The target is nucleoside deoxyribosyltransferase from Stormageddonvirus.

Target sequence: MRIYIAGPVSGHADYNRPAFEEAARVVREHGHAPVVPIDLEPVVPGQEKSWNYYMRLALRALLDTEAVLVLPGWMNSRGATIERSLALELDMPVYHSLTELVDCMTAWRREFTG

Starting minibinder sequence: SINPEIFEEIMDIIYELAYEDGLEEGRELLEALLDAFEKQLDGEDISEDNREFIREIIKKIKRAIREIDERMAQ

The predicted pose of the binder on its target:
Amino acid sequence: MRIYIAGPVSGHADYNRPAFEEAARVVREHGHAPVVPIDLEPVVPGQEKSWNYYMRLALRALLDTEAVLVLPGWMNSRGATIERSLALELDMPVYHSLTELVDCMTAWRREFTG
Amino acid sequence: SINPEIFEEIMDIIYELAYEDGLEEGRELLEALLDAFEKQLDGEDISEDNREFIREIIKKIKRAIREIDERMAQ
């Protein structure tokens, strides 16, 4: 399953990469494929595109995923809020913590195998 | 329980992209959104209120695509 990772980027050192990479690691450990928005197109310092440009890339990638995981601080991120709201409108699963994601993966497996 | 204002914000982003990125990139996102909402409209477990809301979203997306297609034909 492809899982989009939504979280704050602006105002964080290194675009909040440690938080995205930890979430991506956990997603991979559970046999799923993380989609990490800060890796979609490298930002070249001094050649940054507009916020709208990166938002388009992110939304396009999200539409090819099956679920969304939101990182801590998502409520203070305009981009993460939009991504979460779109996923909810499309009736995609949205997980608000790594613990919730792991618990739901365990419950899904039990239902499928029971 | 989706906030209609968030979809309007997404549409504003797409309109502004036409001035920054190019019409084709915005059109591709609109087509992907249209496909996603049309699939949801075909679903079995949505209320009539949610169906009408999704129909309005689809109408707005289709209008935006037509507007882009008209610009590209110029």

Every structure and binding outcome described here is a computational prediction, not a measurement.

## Candidate 1

As a result of I2->Y, E9->V, L17->I and Q40->I, predicted affinity is neither gained nor lost. Y2, in the binder's opening loop, still rests against the target's E89. In helix 1, V9 gives up a salt bridge to the target's R78, and I17 keeps the target's R56 but loses its N52. In helix 2, I40 cannot hydrogen-bond to the target's E89 backbone as Q40 does. These polar links may be dispensable, or their loss may be offset. The starting design remains the running best.

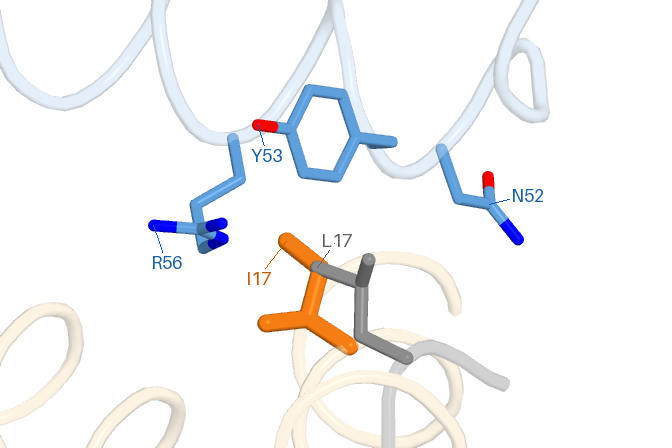
L17->I near the target's N52, Y53 and R56, with the old side chain gray, the new one orange and target residues blue. The close-ups each come from a single predicted structure, whose polar contacts are dashed; the text goes by what most predictions agree on, which may be fewer bonds.

## Candidate 2

The variant with A32->W and L33->K shows a large loss in predicted affinity. In the running best, these helix 2 positions face the target's R60 and its L63 and L86, respectively. The variant cannot be placed reliably on the target. Putting a charged lysine against two leucines is a plausible cause, though the bulky tryptophan could also interfere.

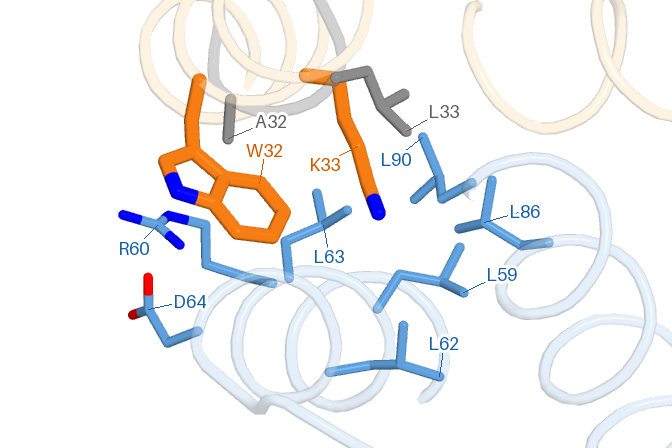
A32->W and L33->K overlaid on the earlier pose, near the target's R60, L63 and L86.

## Candidate 3

The binder bearing E20->G and D21->R is predicted to fall far short of the running best. At the end of helix 1, E20 hydrogen-bonds to the target's S50, and D21, in the following loop, forms a salt bridge with the target's R56. Glycine removes the first link, and arginine would bring like charges together at the second. No dependable binding mode emerges.

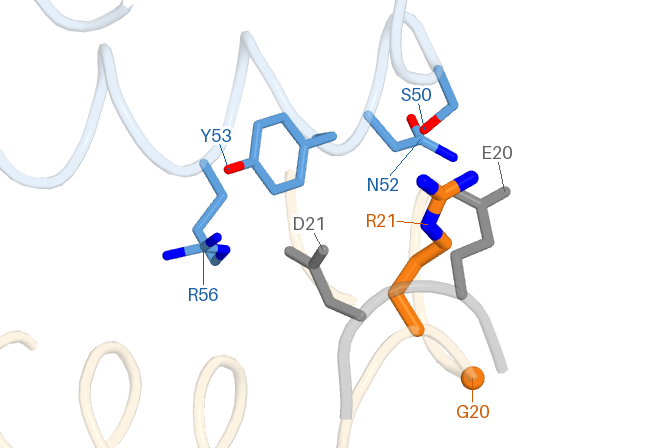
E20->G and D21->R overlaid on the earlier pose, near the target's S50, Y53 and R56.

## Candidate 4

Carrying I2->F, I10->V, D21->A and L29->M, the binder is expected to interact far more weakly than the running best. Its placement is uncertain, so only the old contacts offer clues. Alanine cannot keep D21's salt bridge, valine shortens a helix 1 side chain touching the target's I82 and L86, and methionine alters a helix 2 contact with the target's R56, L59 and R60. The blame cannot be divided.

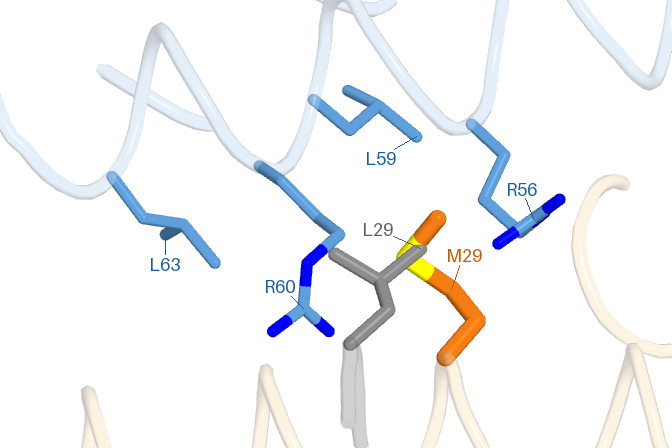
L29->M beside the target's R56, L59, R60 and L63.

## Candidate 5

With I6->N and A36->M, much of the predicted affinity is lost. I6 in helix 1 lies against the target's S85, and A36 in helix 2 against the target's L90. The variant has no convincing docked structure. Asparagine may remove useful hydrophobic surface, or methionine may crowd a space that suits alanine.

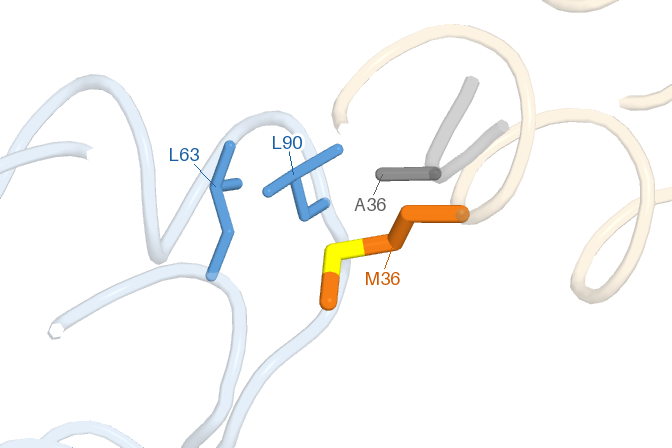
A36->M beside the target's L63 and L90.

## Candidate 6

For L29->Y and I57->Y, the computed result is a steep drop in affinity. L29 nestles among the target's R56, L59 and R60, while I57, in helix 3, has no lasting target contact. With no trustworthy pose to inspect, the cause is open: one ring might crowd the interface, or the other might disturb the binder's fold.

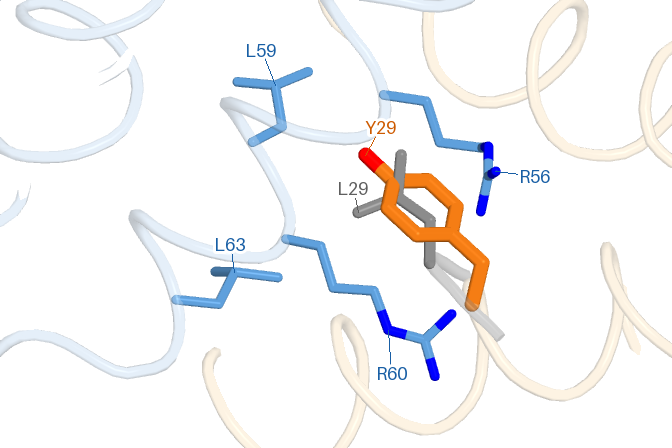
L29->Y beside the target's R56, L59, R60 and L63.

## Candidate 7

The binder bearing D21->N and F37->T badly underperforms the running best in the prediction. Asparagine keeps the shape of D21 but lacks the charge that pairs with the target's R56. Threonine replaces a helix 2 ring that covers the target's L86, E89 and L90. Either loss could explain why the binder finds no clear position.

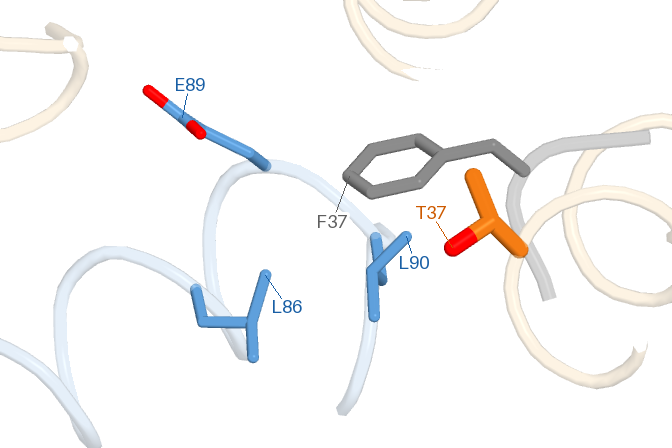
F37->T beside the target's L86, E89 and L90.

## Candidate 8

Carrying E9->D and A32->E, the binder forms a modelled interaction far weaker than that of the running best. Aspartate shortens the acid that reaches the target's R78, while glutamate adds a seemingly suitable charge near the target's R60. No reliable complex results, and the old contacts do not explain why, since candidate 1 tolerates losing the R78 bridge. The starting design is still the running best.

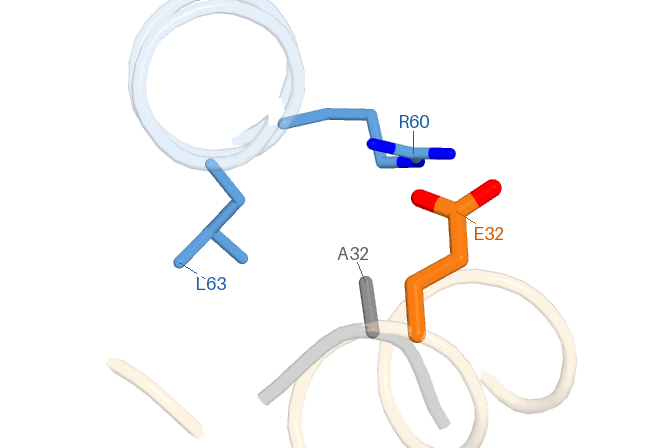
A32->E overlaid on the earlier pose, near the target's R60 and L63.

## Candidate 9

As a result of I2->F and L17->I, predicted affinity rises. F2 only grazes the target's E89, and I17 meets the target's N52 and R56 just as leucine does. The binder's D21 lies more closely against R56, while its I10 and F37 lose the target's I82 and L86, respectively. These small changes offer no clear reason for the gain. Both mutations carry forward into the new running best.

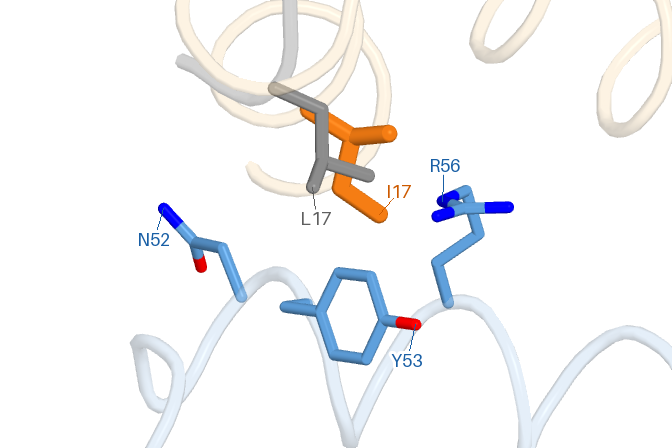
L17->I beside the target's N52, Y53 and R56.

## Candidate 10

The variant with E25->R and L33->H shows a large loss in computed affinity, and its position on the target is unresolved. In helix 2, E25 lies against the target's R56, which would probably repel an arginine. Histidine brings a polar ring to the target's L63 and L86, echoing the mismatch suspected for lysine in candidate 2.

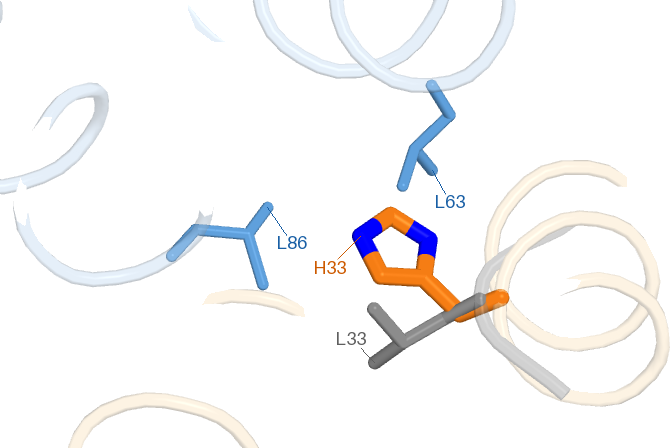
L33->H overlaid on the earlier pose, near the target's L63 and L86.

## Candidate 11

The binder bearing A32->E, I46->L, D49->R and N50->A is predicted to outperform the running best. The pose shifts, and E32 forms a salt bridge with the target's R60, so the mutation from candidate 8 can work in different company.

The other mutated positions, previously without stable target contacts, now join the interface. In helix 3, R49 forms salt bridges with the target's E89 and D91 and hydrogen-bonds to the backbone of its L88 and E89. The binder's A50 sits against D91, and L46, in the preceding loop, brushes the target's L90 and D91. Swapping an acid for a base beside this acidic patch plausibly helps, though no mutation is tested alone. All four carry forward.

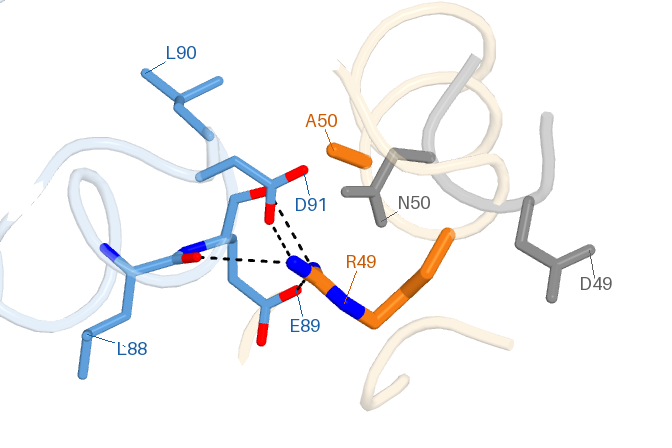
D49->R and N50->A near the target's L88, E89, L90 and D91, with the old binder overlaid on the new pose.

## Candidate 12

Carrying E16->D and I54->Y, the binder is expected to hold the target far more weakly than the running best. In helix 1, E16 touches the target's N52 and bridges to its R78, whereas the shorter D16 loses the bridge and hardly reaches N52. In helix 3, Y54 keeps contact with the target's L90 and adds a hydrogen bond to its backbone, but the binder's Q40 loses one to the target's L63 backbone. Lost reach, added bulk or both may be responsible.

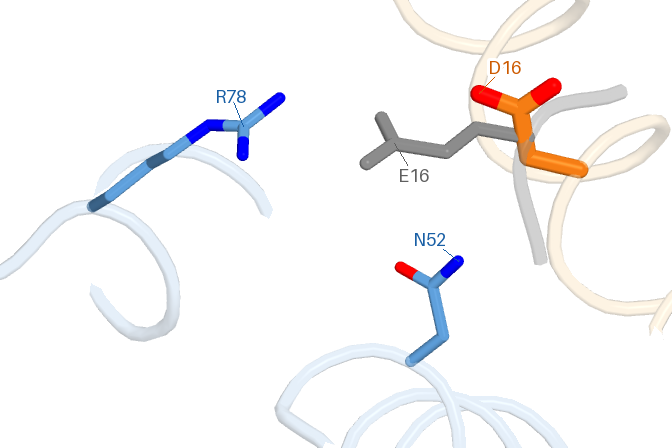
E16->D beside the target's N52 and R78.

## Candidate 13

With A50->E and F53->Y, both in helix 3, predicted affinity falls. E50 loses alanine's contact with the target's D91, perhaps because the acids repel. The binder's F53 covers the target's L86, E89 and L90, but tyrosine trades that coverage for a hydrogen bond to E89, and the pose shifts. A polar link may be poor compensation for hydrophobic contact here. Candidate 11 remains the running best.

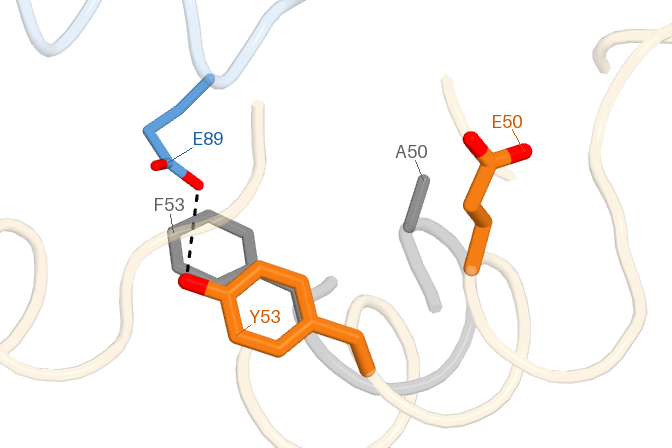
A50->E and F53->Y with the target's E89, the old binder overlaid on the new pose.

## Candidate 14

The variant with E9->V and I10->V shows essentially no change in predicted affinity. V9 makes fuller contact with the target's I82 than glutamate does, while V10 loosens its hold on the target's L86. The binder's I13 picks up the target's M55 and L59. Gains and losses along helix 1 may cancel, and neither mutation is kept.

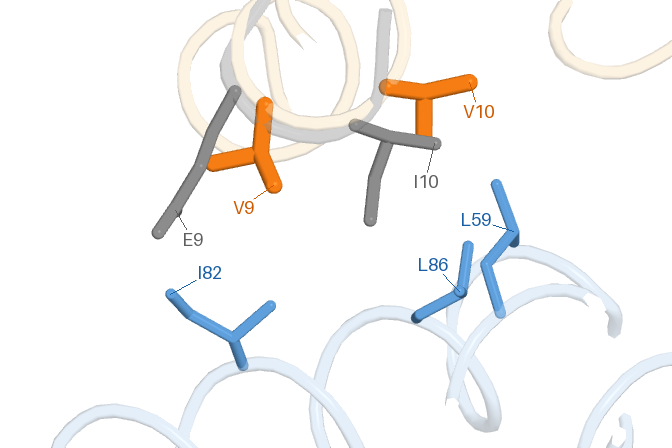
E9->V and I10->V near the target's L59, I82 and L86, with the old binder overlaid on the new pose.

## Candidate 15

The binder bearing L29->E and L33->F outperforms the running best in the prediction. Before the change, L29 touches only the target's R56, and L33 just skims the target's L59 and L63. Now E29 forms salt bridges with the target's R56 and R60, while F33 spreads across R56, L59, R60 and L63. The binder's I10 and I13 gain contacts too. An acid for the arginines and a broad ring for the leucines seem a good match, though their contributions cannot be separated. Both carry forward.

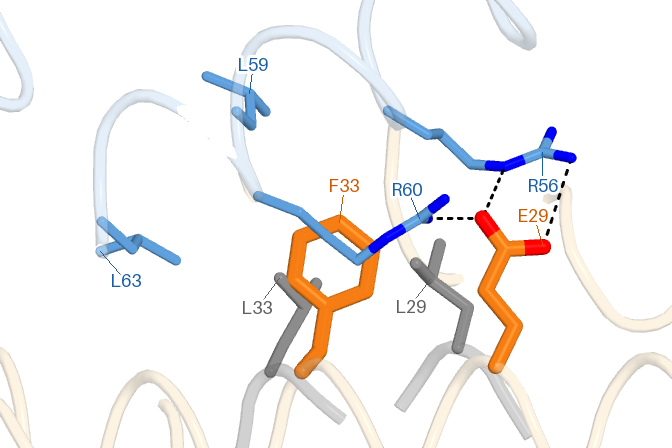
L29->E and L33->F beside the target's R56, L59, R60 and L63.

## Candidate 16

Carrying F33->M and S47->N, the binder forms a weaker modelled interaction than the running best. M33 retains only the target's R60, and the binder's E29 loses its bridge to that arginine. In the loop before helix 3, N47 still hydrogen-bonds to the target's D91, but the bond from the binder's backbone disappears, as does the bridge from its R49 to D91. Both mutations may weaken their surroundings, and neither is kept.

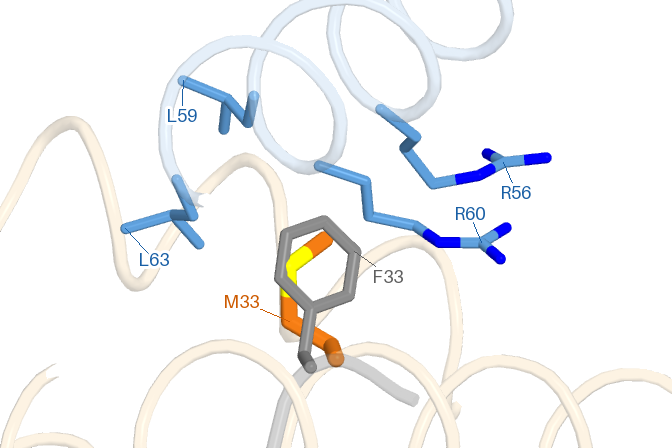
F33->M beside the target's R56, L59, R60 and L63.

## What this target wants

The overall best is candidate 15, with a confidently modelled interface and far better predicted binding than the start. It carries I2->F, L17->I, L29->E, A32->E, L33->F, I46->L, D49->R and N50->A.

Final sequence: SFNPEIFEEIMDIIYEIAYEDGLEEGREELEEFLDAFEKQLDGEDLSERAREFIREIIKKIKRAIREIDERMAQ

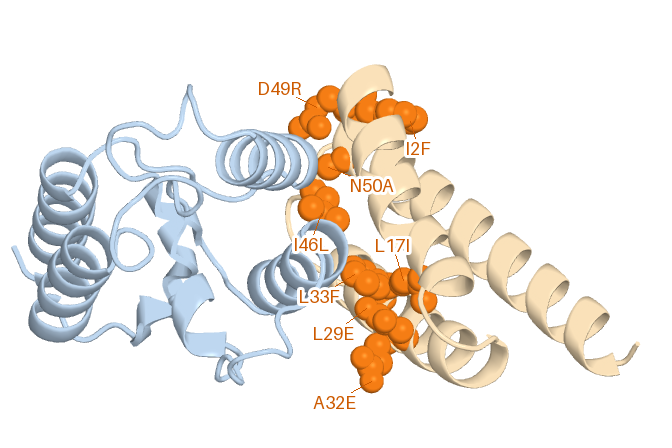
The final complex, with the target pale blue, the binder pale orange and side chains that differ from the start as orange spheres.

The predictions favor a hydrophobic center with matched charges at its edges. In that center, the binder's I6, I10 and I13 cover a surface including the target's W51, M55, L59, I82 and L86. The binder's F33, A36 and F37 meet the target's L63, while its F53 and I54 meet the target's L90. Phenylalanine looks well suited to positions 33 and 53.

At one edge, the predictions favor acids at binder positions 20, 21, 29 and 32, facing the target's R56 and R60, with glutamate at 16 reaching the target's N52. At the other, they favor arginine at binder position 49 for the target's E89 and D91, supported by small side chains at 47 and 50. The bridge from the binder's E9 to the target's R78 appears optional.

The changes to avoid are removing the acid at binder position 21, putting polar side chains at 6, 33 or 37, and placing like charges against either charged patch. Each of these appears only alongside other mutations, so they are inferences from predicted patterns, not isolated effects.